# Reshaping a nanobody against a response regulator receiver protein

The target is a response regulator receiver protein from Arcanobacterium haemolyticum: MDTTKKILVYSDNSDVRESVKRAVGRKVGHTSTPIEWVEGATPDGTILKIREAEEACEPFDLLILDAETPKLGGIGLGKMVRDEINEEIPYIVLIARPQDEWLARVARPEAILNYPTDLPQLTTSVESLIG

The starting binder is a 122-residue nanobody: QVQLQESGGGLVQAGGSLRLSCAKSGRISWNFIVGWFRQAPGKEREFVAAIEGRPDETNYADSVKGRFTILRDKGMNTAYLQMNSLEPEDTAVYYCAAAWLDEDTLILEEFWGQGTQVTVSS

Structure prediction before any mutation:
């Protein structure tokens, strides 16, 4: 019942990663379930962490992906993980411009949120997906 | 450099049909995601439809579901928006947009057309 949920937050911007962790906190929504946070700052490092979790049979429960990451964008990363690593991991894409929602939607994330505008709603999305 | 050109707009009476085309120049790639947007005077540009994937997967705005169909001809580098049962509220400039995911860098590049006018008379 109190299985720790493992969440990866990916952004090349440490302020984004900290804001996400702060907004969601240390527990899944209103539950007692703890969160283990893992940060990804680079494309190769993030992919490696996800693959290592798969090899250890401890896959991430959720990815939170910043679409504004310049080299790999959260949209591209999410699509690559789903297509090539593990199709079952849910992910949330953060977009900075509402006009990018269409791109995020075609990658089929479980939720698309505007950063920073929708940060207050992030906890609700996390609880809905893994709570 | 990728360029997009819309065509097929015009004046049509309510209940009628139009087919918009979006021709893509430049390098051919199956990785292109194509979308249609529209903007009425004094309003924000809004999403209409998109198509992507292998096999093709489509998404539509609620306001056009059942009436509009997006299609893609990968061999001719062309996307289409079939618009049926048109209403005066569909009057807008329609824009084609495309995005390309570079498989090596995984960077998404976004491209927009100039727009084509669709006018639906009552």
């Amino acid at each position: 019942m109190d299985t720790t949920k493992k969440i990866l937050v990916y952004s090349d911007n440490s302020d984004v990663r900290e804001s996400v962790k702060r907004a969601v906190g240390r527990k899944v929504g209103h539950t007692s379930t703890p969160i283990e946070w893992v940060e990804g700052a680079t494309p190769d490092g993030t992919i490696l962490k996800i693959r290592e979790a798969e090899e250890a049979c401890e896959p991430f429960d959720l990815l939170i992906l910043d679409a504004e990451t310049p080299k790999l964008g959260g949209i591209g990363l999410g699509k690559m993980v789903r297509d090539e690593i593990n199709e079952e991991i849910p992910y949330i894409v953060l977009i900075a411009r509402p006009q990018d929602e269409w791109l995020a939607r075609v990658a089929r994330p479980e939720a698309i949120l505007n950063y920073p505008t929708d940060l207050p709603q992030l906890t609700t999305s996390v609880e809905s997906l893994i709570g | 450099q990728v360029q997009l050109q819309e065509s097929g707009g015009g004046l049509v009476q309510a209940g009628g049909s139009l087919r918009l085309s979006c021709a893509k120049s430049g390098r051919i790639s199956w990785n292109f995601i194509v979308g249609w947007f529209r903007q009425a005077p004094g309003k924000e540009r809004e999403f209409v439809a998109a198509i992507e994937g292998r096999p093709d997967e489509t998404n539509y705005a609620d306001s056009v579901k059942g009436r509009f169909t997006i299609l893609r001809d990968k061999g001719m580098n062309t996307a289409y928006l079939q618009m049926n049962s048109l209403e005066p509220e569909d009057t807008a400039v329609y824009y084609c947009a495309a995005a390309w995911l570079d498989e090596d860098t995984l960077i998404l590049e976004e491209f927009w057309g100039q727009g084509t006018q669709v006018t639906v008379s009552s």

The site is largely helical. Target Trp102 lies against the nanobody's framework and its CDR1 and CDR3 loops, with hydrophobic target Leu103 and Val106 and charged target Lys79, Arg105 and Arg108 also in contact.

Residues belong to the binder unless marked as the target's, and numbering is sequential along each chain, without an antibody scheme. All structures and binding changes are computed, not measured. Each round modifies the template, the best design so far.

## Round 1: E52D and T105R

Glu52 in CDR2 forms a salt bridge with target Lys79 and touches target Val106. Thr105 in CDR3 has no steady partner. Can these substitutions be regarded as beneficial?

Prediction: No, they are highly detrimental.

The variant cannot be placed reliably on the target. Aspartate keeps the negative charge, making the new arginine a plausible suspect, though neither change is isolated.

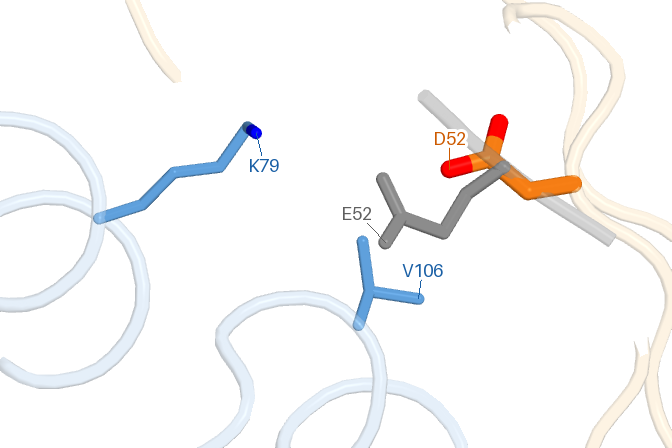
E52D beside target Lys79 and Val106, with the old side chain gray, the new one orange and target residues blue. Only one of the repeated predictions is pictured each time, with dashes for its possible hydrogen bonds; some don't hold up in repeat predictions, and the text doesn't count them.

## Round 2: N31S and E103Y

Neither Asn31 in CDR1 nor Glu103 in CDR3 consistently touches the target. Is binding impaired by replacing them?

Prediction: No, it is roughly preserved.

Tyr103 reaches target Met80 and hydrogen-bonds to target Asp83, yet these contacts bring no clear gain. The template stays.

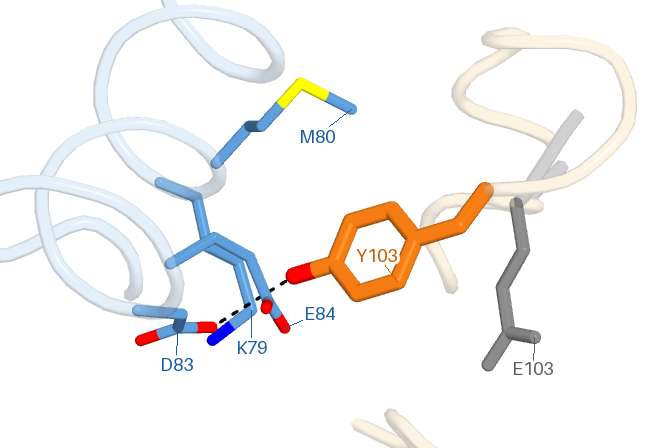
E103Y near target Met80, Asp83 and Glu84.

## Round 3: G35R, E52R and A99G

Gly35 in CDR1 grazes target Trp102, Ala99 in CDR3 rests against it, and Glu52 pairs with target Lys79. Would these substitutions raise or lower binding?

Prediction: Lower it sharply, most likely.

No convincing complex emerges. Arg52 may repel the lysine, while Arg35 may crowd the tryptophan.

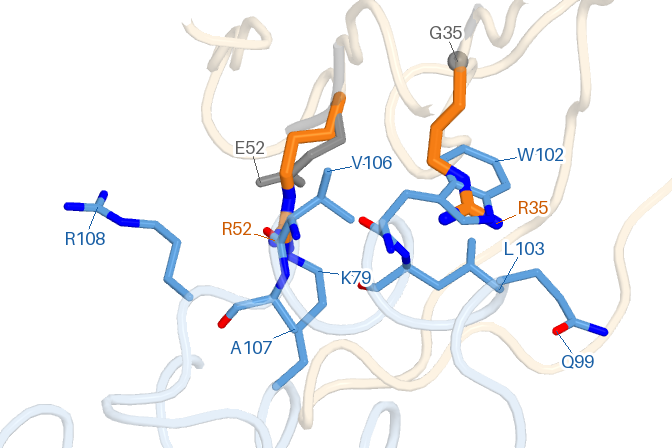
E52R and G35R, laid onto the template's pose, near target Lys79, Trp102 and Val106.

## Round 4: P55S, E57Y and E103Y

In CDR2, Pro55 has no steady contact, while Glu57 forms a salt bridge with target Arg108. Glu103 remains unengaged. Is this variant better, worse or a tie?

Prediction: Better. It becomes the template.

Tyr57 lies against target Val106 and Arg108, and Ser55 brushes that arginine. Tyr103 covers target Met80, Asp83 and Glu84, hydrogen-bonding to the aspartate. Tyrosine's ring and hydroxyl plausibly suit these partly polar surfaces. E103Y also appeared in the round 2 tie, so the CDR2 changes probably contribute.

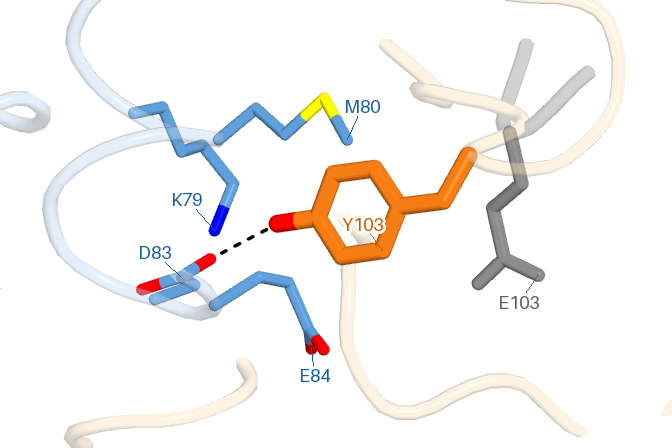
E103Y with target Lys79, Met80, Asp83 and Glu84.

## Round 5: R54P, Y103D and L108F

Arg54 in CDR2 hydrogen-bonds to the backbone of target Asp83 and pairs with target Glu84. Tyr103 touches both, while Leu108 in CDR3 skims target Lys71 and Leu72. Where does this variant stand?

Prediction: Behind the template.

Phe108 meets target Ile75 and Leu103, but Pro54 and Asp103 hold no steady contacts. Losing the grip on the acidic patch probably outweighs anything the ring adds.

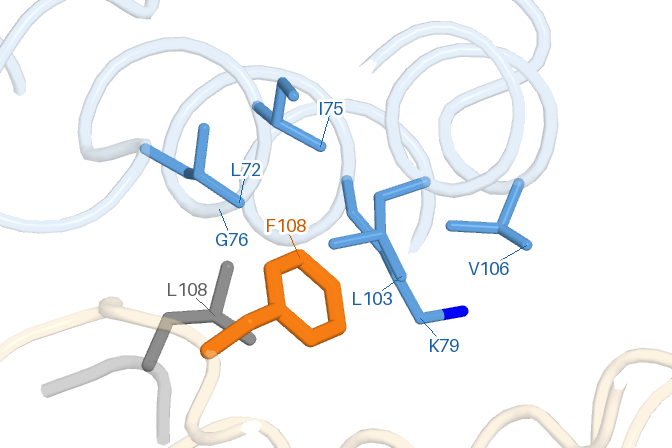
L108F among target Leu72, Ile75 and Leu103.

## Round 6: N31E and I33F

In CDR1, Asn31 just reaches target Lys79, and Ile33 nestles among target Lys79, Trp102, Leu103 and Val106. How do these substitutions affect the bound state?

Prediction: It is destabilised.

Phe33 keeps only target Leu103 and Val106, and Glu31 finds no partner. The ring may fit this space poorly, though Glu31 could share the blame.

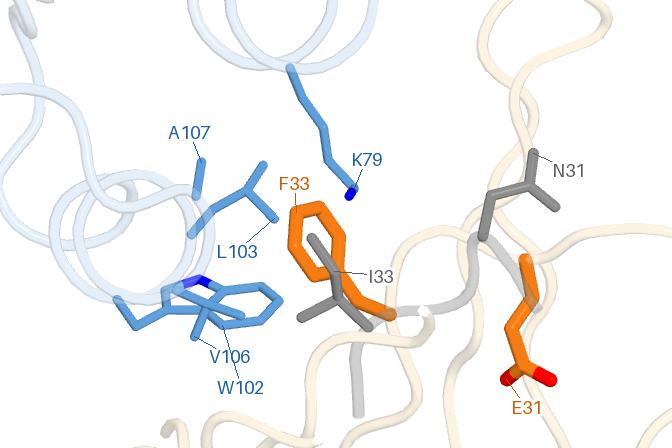
I33F and N31E near target Lys79, Trp102, Leu103 and Val106.

## Round 7: V34F and N59Q

Val34 in CDR1 grazes target Trp102, and Asn59 in CDR2 leans on target Arg105. Does enlarging them benefit binding?

Prediction: No, it is inconsequential, and the template stays.

Phe34 and Gln59 repeat the old contacts, so the extra bulk apparently adds little.

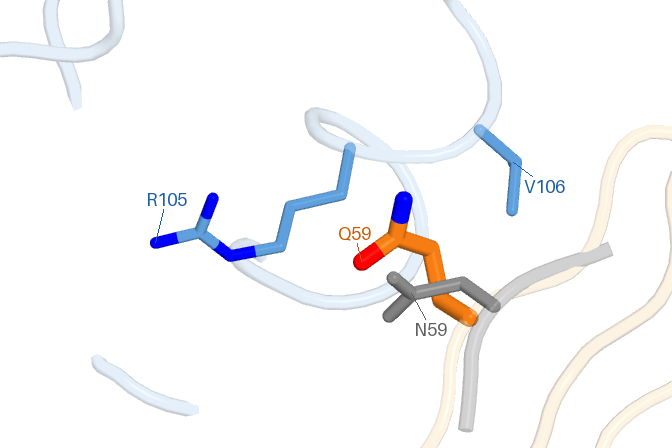
N59Q beside target Arg105 and Val106.

## Round 8: G35I, R54Y and Y57D

Gly35 borders target Trp102, Arg54 holds target Asp83 and Glu84, and Tyr57 covers target Val106 and Arg108. Is binding impaired by these substitutions?

Prediction: Yes, severely.

The binding position becomes uncertain. Crowding at the tryptophan, a lost salt bridge and a lost ring at position 57 could each contribute.

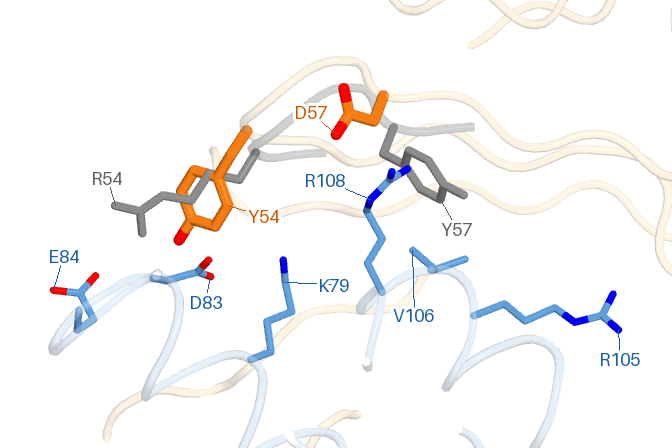
R54Y and Y57D with target Asp83, Glu84, Val106 and Arg108.

## Round 9: Y57I, L106D and I107L

Tyr57 rests on target Val106 and Arg108. In CDR3, Leu106 sits against target Pro43, Ile47 and Leu72, while Ile107 brushes target Lys71. Would these changes raise or lower binding?

Prediction: Lower it greatly, most likely.

There is no dependable complex to inspect, but putting charged Asp106 against a hydrophobic patch is one likely cost.

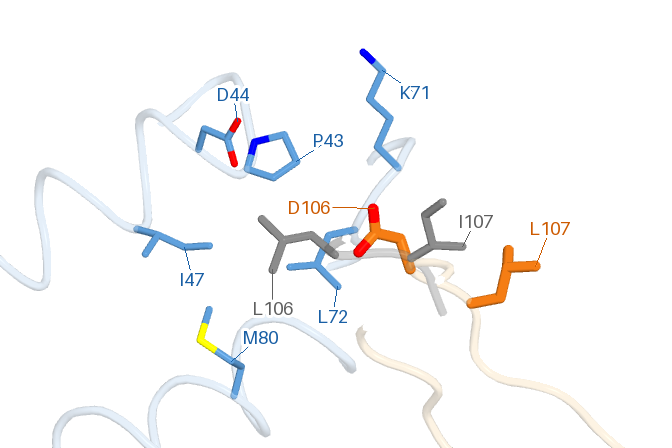
L106D and I107L near target Pro43, Ile47, Lys71 and Leu72.

## Round 10: R54L and L106G

Arg54 engages target Asp83 and Glu84, and Leu106 covers the hydrophobic patch around target Ile47. Which tag fits this variant: better, worse or tie?

Prediction: Worse.

Leu54 only skims target Lys79 and Asp83, and Gly106 hardly reaches target Lys71 and Leu72. Lost charge pairing and lost hydrophobic packing may both matter.

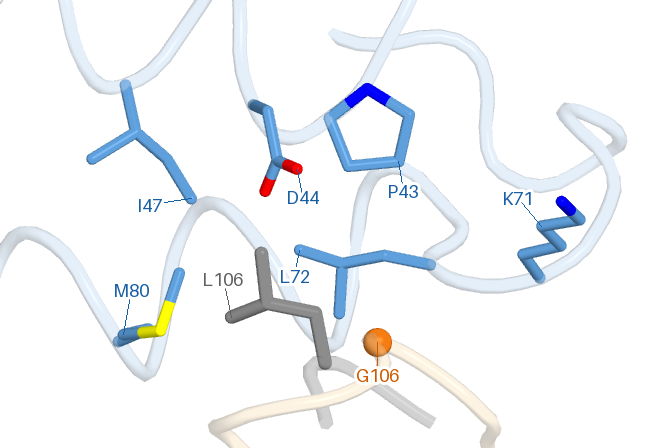
L106G with target Pro43, Ile47 and Leu72.

## Round 11: N31S and E52D

Asn31 lightly touches target Lys79. Glu52 pairs with that lysine but also lies near the like-charged target Asp83. Where does this variant stand?

Prediction: Ahead of the template, which it replaces.

Asp52 keeps the salt bridge and the acidic neighbour, and adds contact with target Val106. Ser31 has no steady partner, but Phe32 now meets target Gly76 and Lys79. Shorter side chains may let the loops settle better, although Tyr103 loses its hydrogen bond. This also strengthens the suspicion of T105R in round 1.

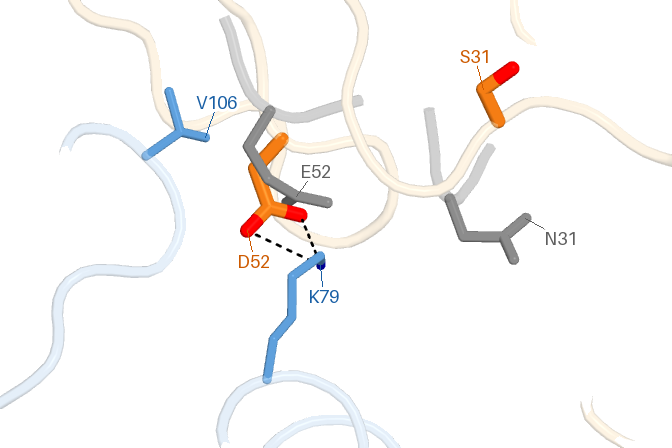
E52D and N31S near target Lys79 and Val106.

## Round 12: G35K and I51Q

Gly35 makes glancing contact with target Trp102, as Ile51 in CDR2 does with target Val106. What do these substitutions do to the bound state?

Prediction: It is strongly destabilised.

As with every larger residue tried at position 35, no reliable complex appears. The tryptophan probably needs the room glycine leaves, though other substitutions were always present.

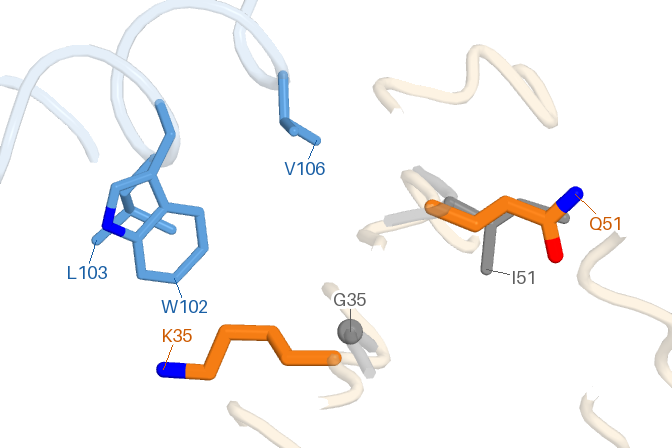
G35K and I51Q beside target Trp102, Leu103 and Val106.

## Round 13: I33T, Y57A and E110D

Ile33 contacts target Lys79, Trp102, Leu103 and Val106, and Tyr57 covers target Val106 and Arg108. Glu110 in CDR3 grazes target Trp102 and Leu103. Can this set be regarded as beneficial?

Prediction: No, it is highly detrimental.

The nanobody finds no well-defined placement. Polar Thr33 and small Ala57 plausibly remove too much hydrophobic contact.

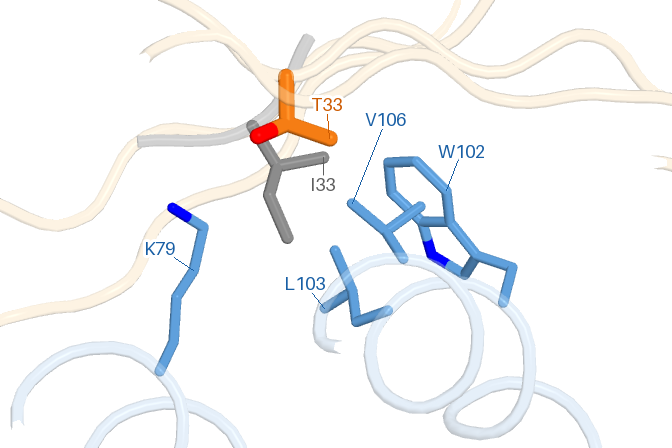
I33T among target Lys79, Trp102, Leu103 and Val106.

## Round 14: I33V and L101F

Ile33 sits between target Lys79 and the cluster around target Trp102. Leu101 in CDR3 touches target Leu72 and Met80. Is binding impaired by these substitutions?

Prediction: Not at all; it is enhanced. Both enter the template.

Val33 keeps target Trp102, Leu103 and Val106, while Phe101 spreads over target Gly76, Lys79 and Leu103. Tyr103 regains its hydrogen bond. A helical glycine leaves a shallow surface that may suit a flat ring, though the two changes cannot be credited separately.

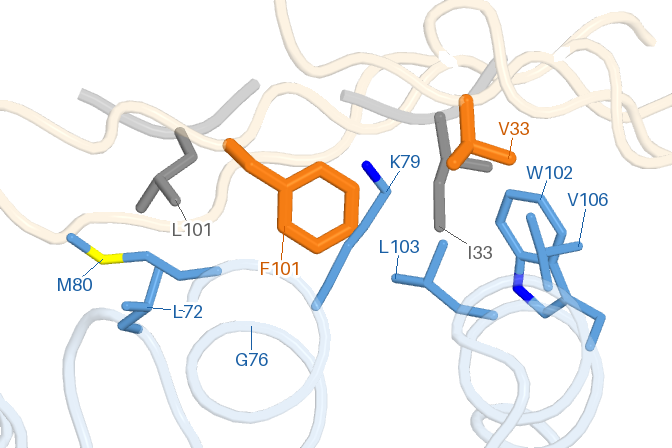
I33V and L101F with target Gly76, Lys79, Trp102 and Leu103.

## Round 15: S31D, V34W and Y103F

Ser31 brushes target Lys79 and Asp83, and Val34 grazes target Trp102. Tyr103 lies on target Met80, Asp83 and Glu84, hydrogen-bonding to the aspartate. Would these changes raise or lower binding?

Prediction: Neither, most likely. The template stays.

Phe103 lacks the hydrogen bond but contacts target Leu72, Lys79, Met80 and Glu84, suggesting that ring packing can compensate. Asp31 and Trp34 make little or no contact.

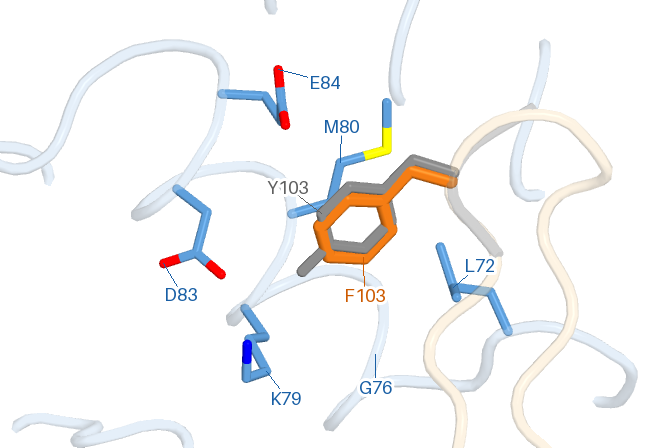
Y103F near target Leu72, Lys79, Met80, Asp83 and Glu84.

## The resulting design

The round 14 design is best overall, carrying N31S, I33V, E52D, P55S, E57Y, L101F and E103Y. Its interface is confidently modelled, and its predicted binding is far better than the starting nanobody's.

Its sequence: QVQLQESGGGLVQAGGSLRLSCAKSGRISWSFVVGWFRQAPGKEREFVAAIDGRSDYTNYADSVKGRFTILRDKGMNTAYLQMNSLEPEDTAVYYCAAAWFDYDTLILEEFWGQGTQVTVSS

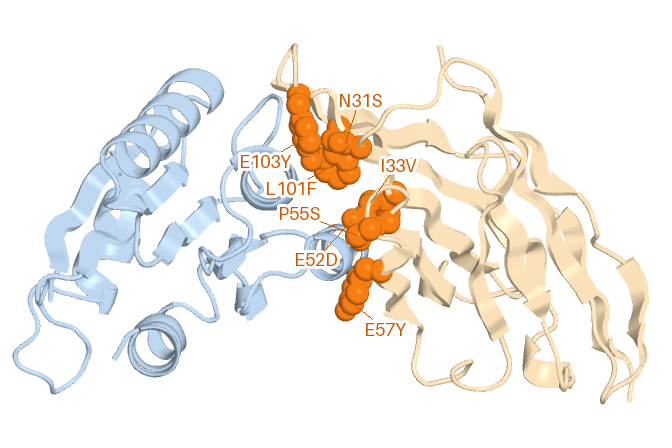
The final complex, with the target pale blue, the binder pale orange and side chains changed from the start as orange spheres.

## What this target wants

The predictions favor a roomy hydrophobic cradle for target Trp102, made of Val33, Phe37, Phe47 and Ala50, with glycine at 35. They also favor Leu106 on the patch around target Ile47, and aromatic rings at 57, 101 and 103, facing target Arg108, Gly76 and Met80 respectively. The preferred charges are complementary: Asp52 for target Lys79, and Arg54 for target Glu84.

Because the substitutions came in groups, the warnings are inferences. The predictions discourage bulk at 35, a large ring or polar residue at 33, arginine at 52 or 105, replacing Arg54 or Tyr57, aspartate at 103, and charging or removing the side chain at 106.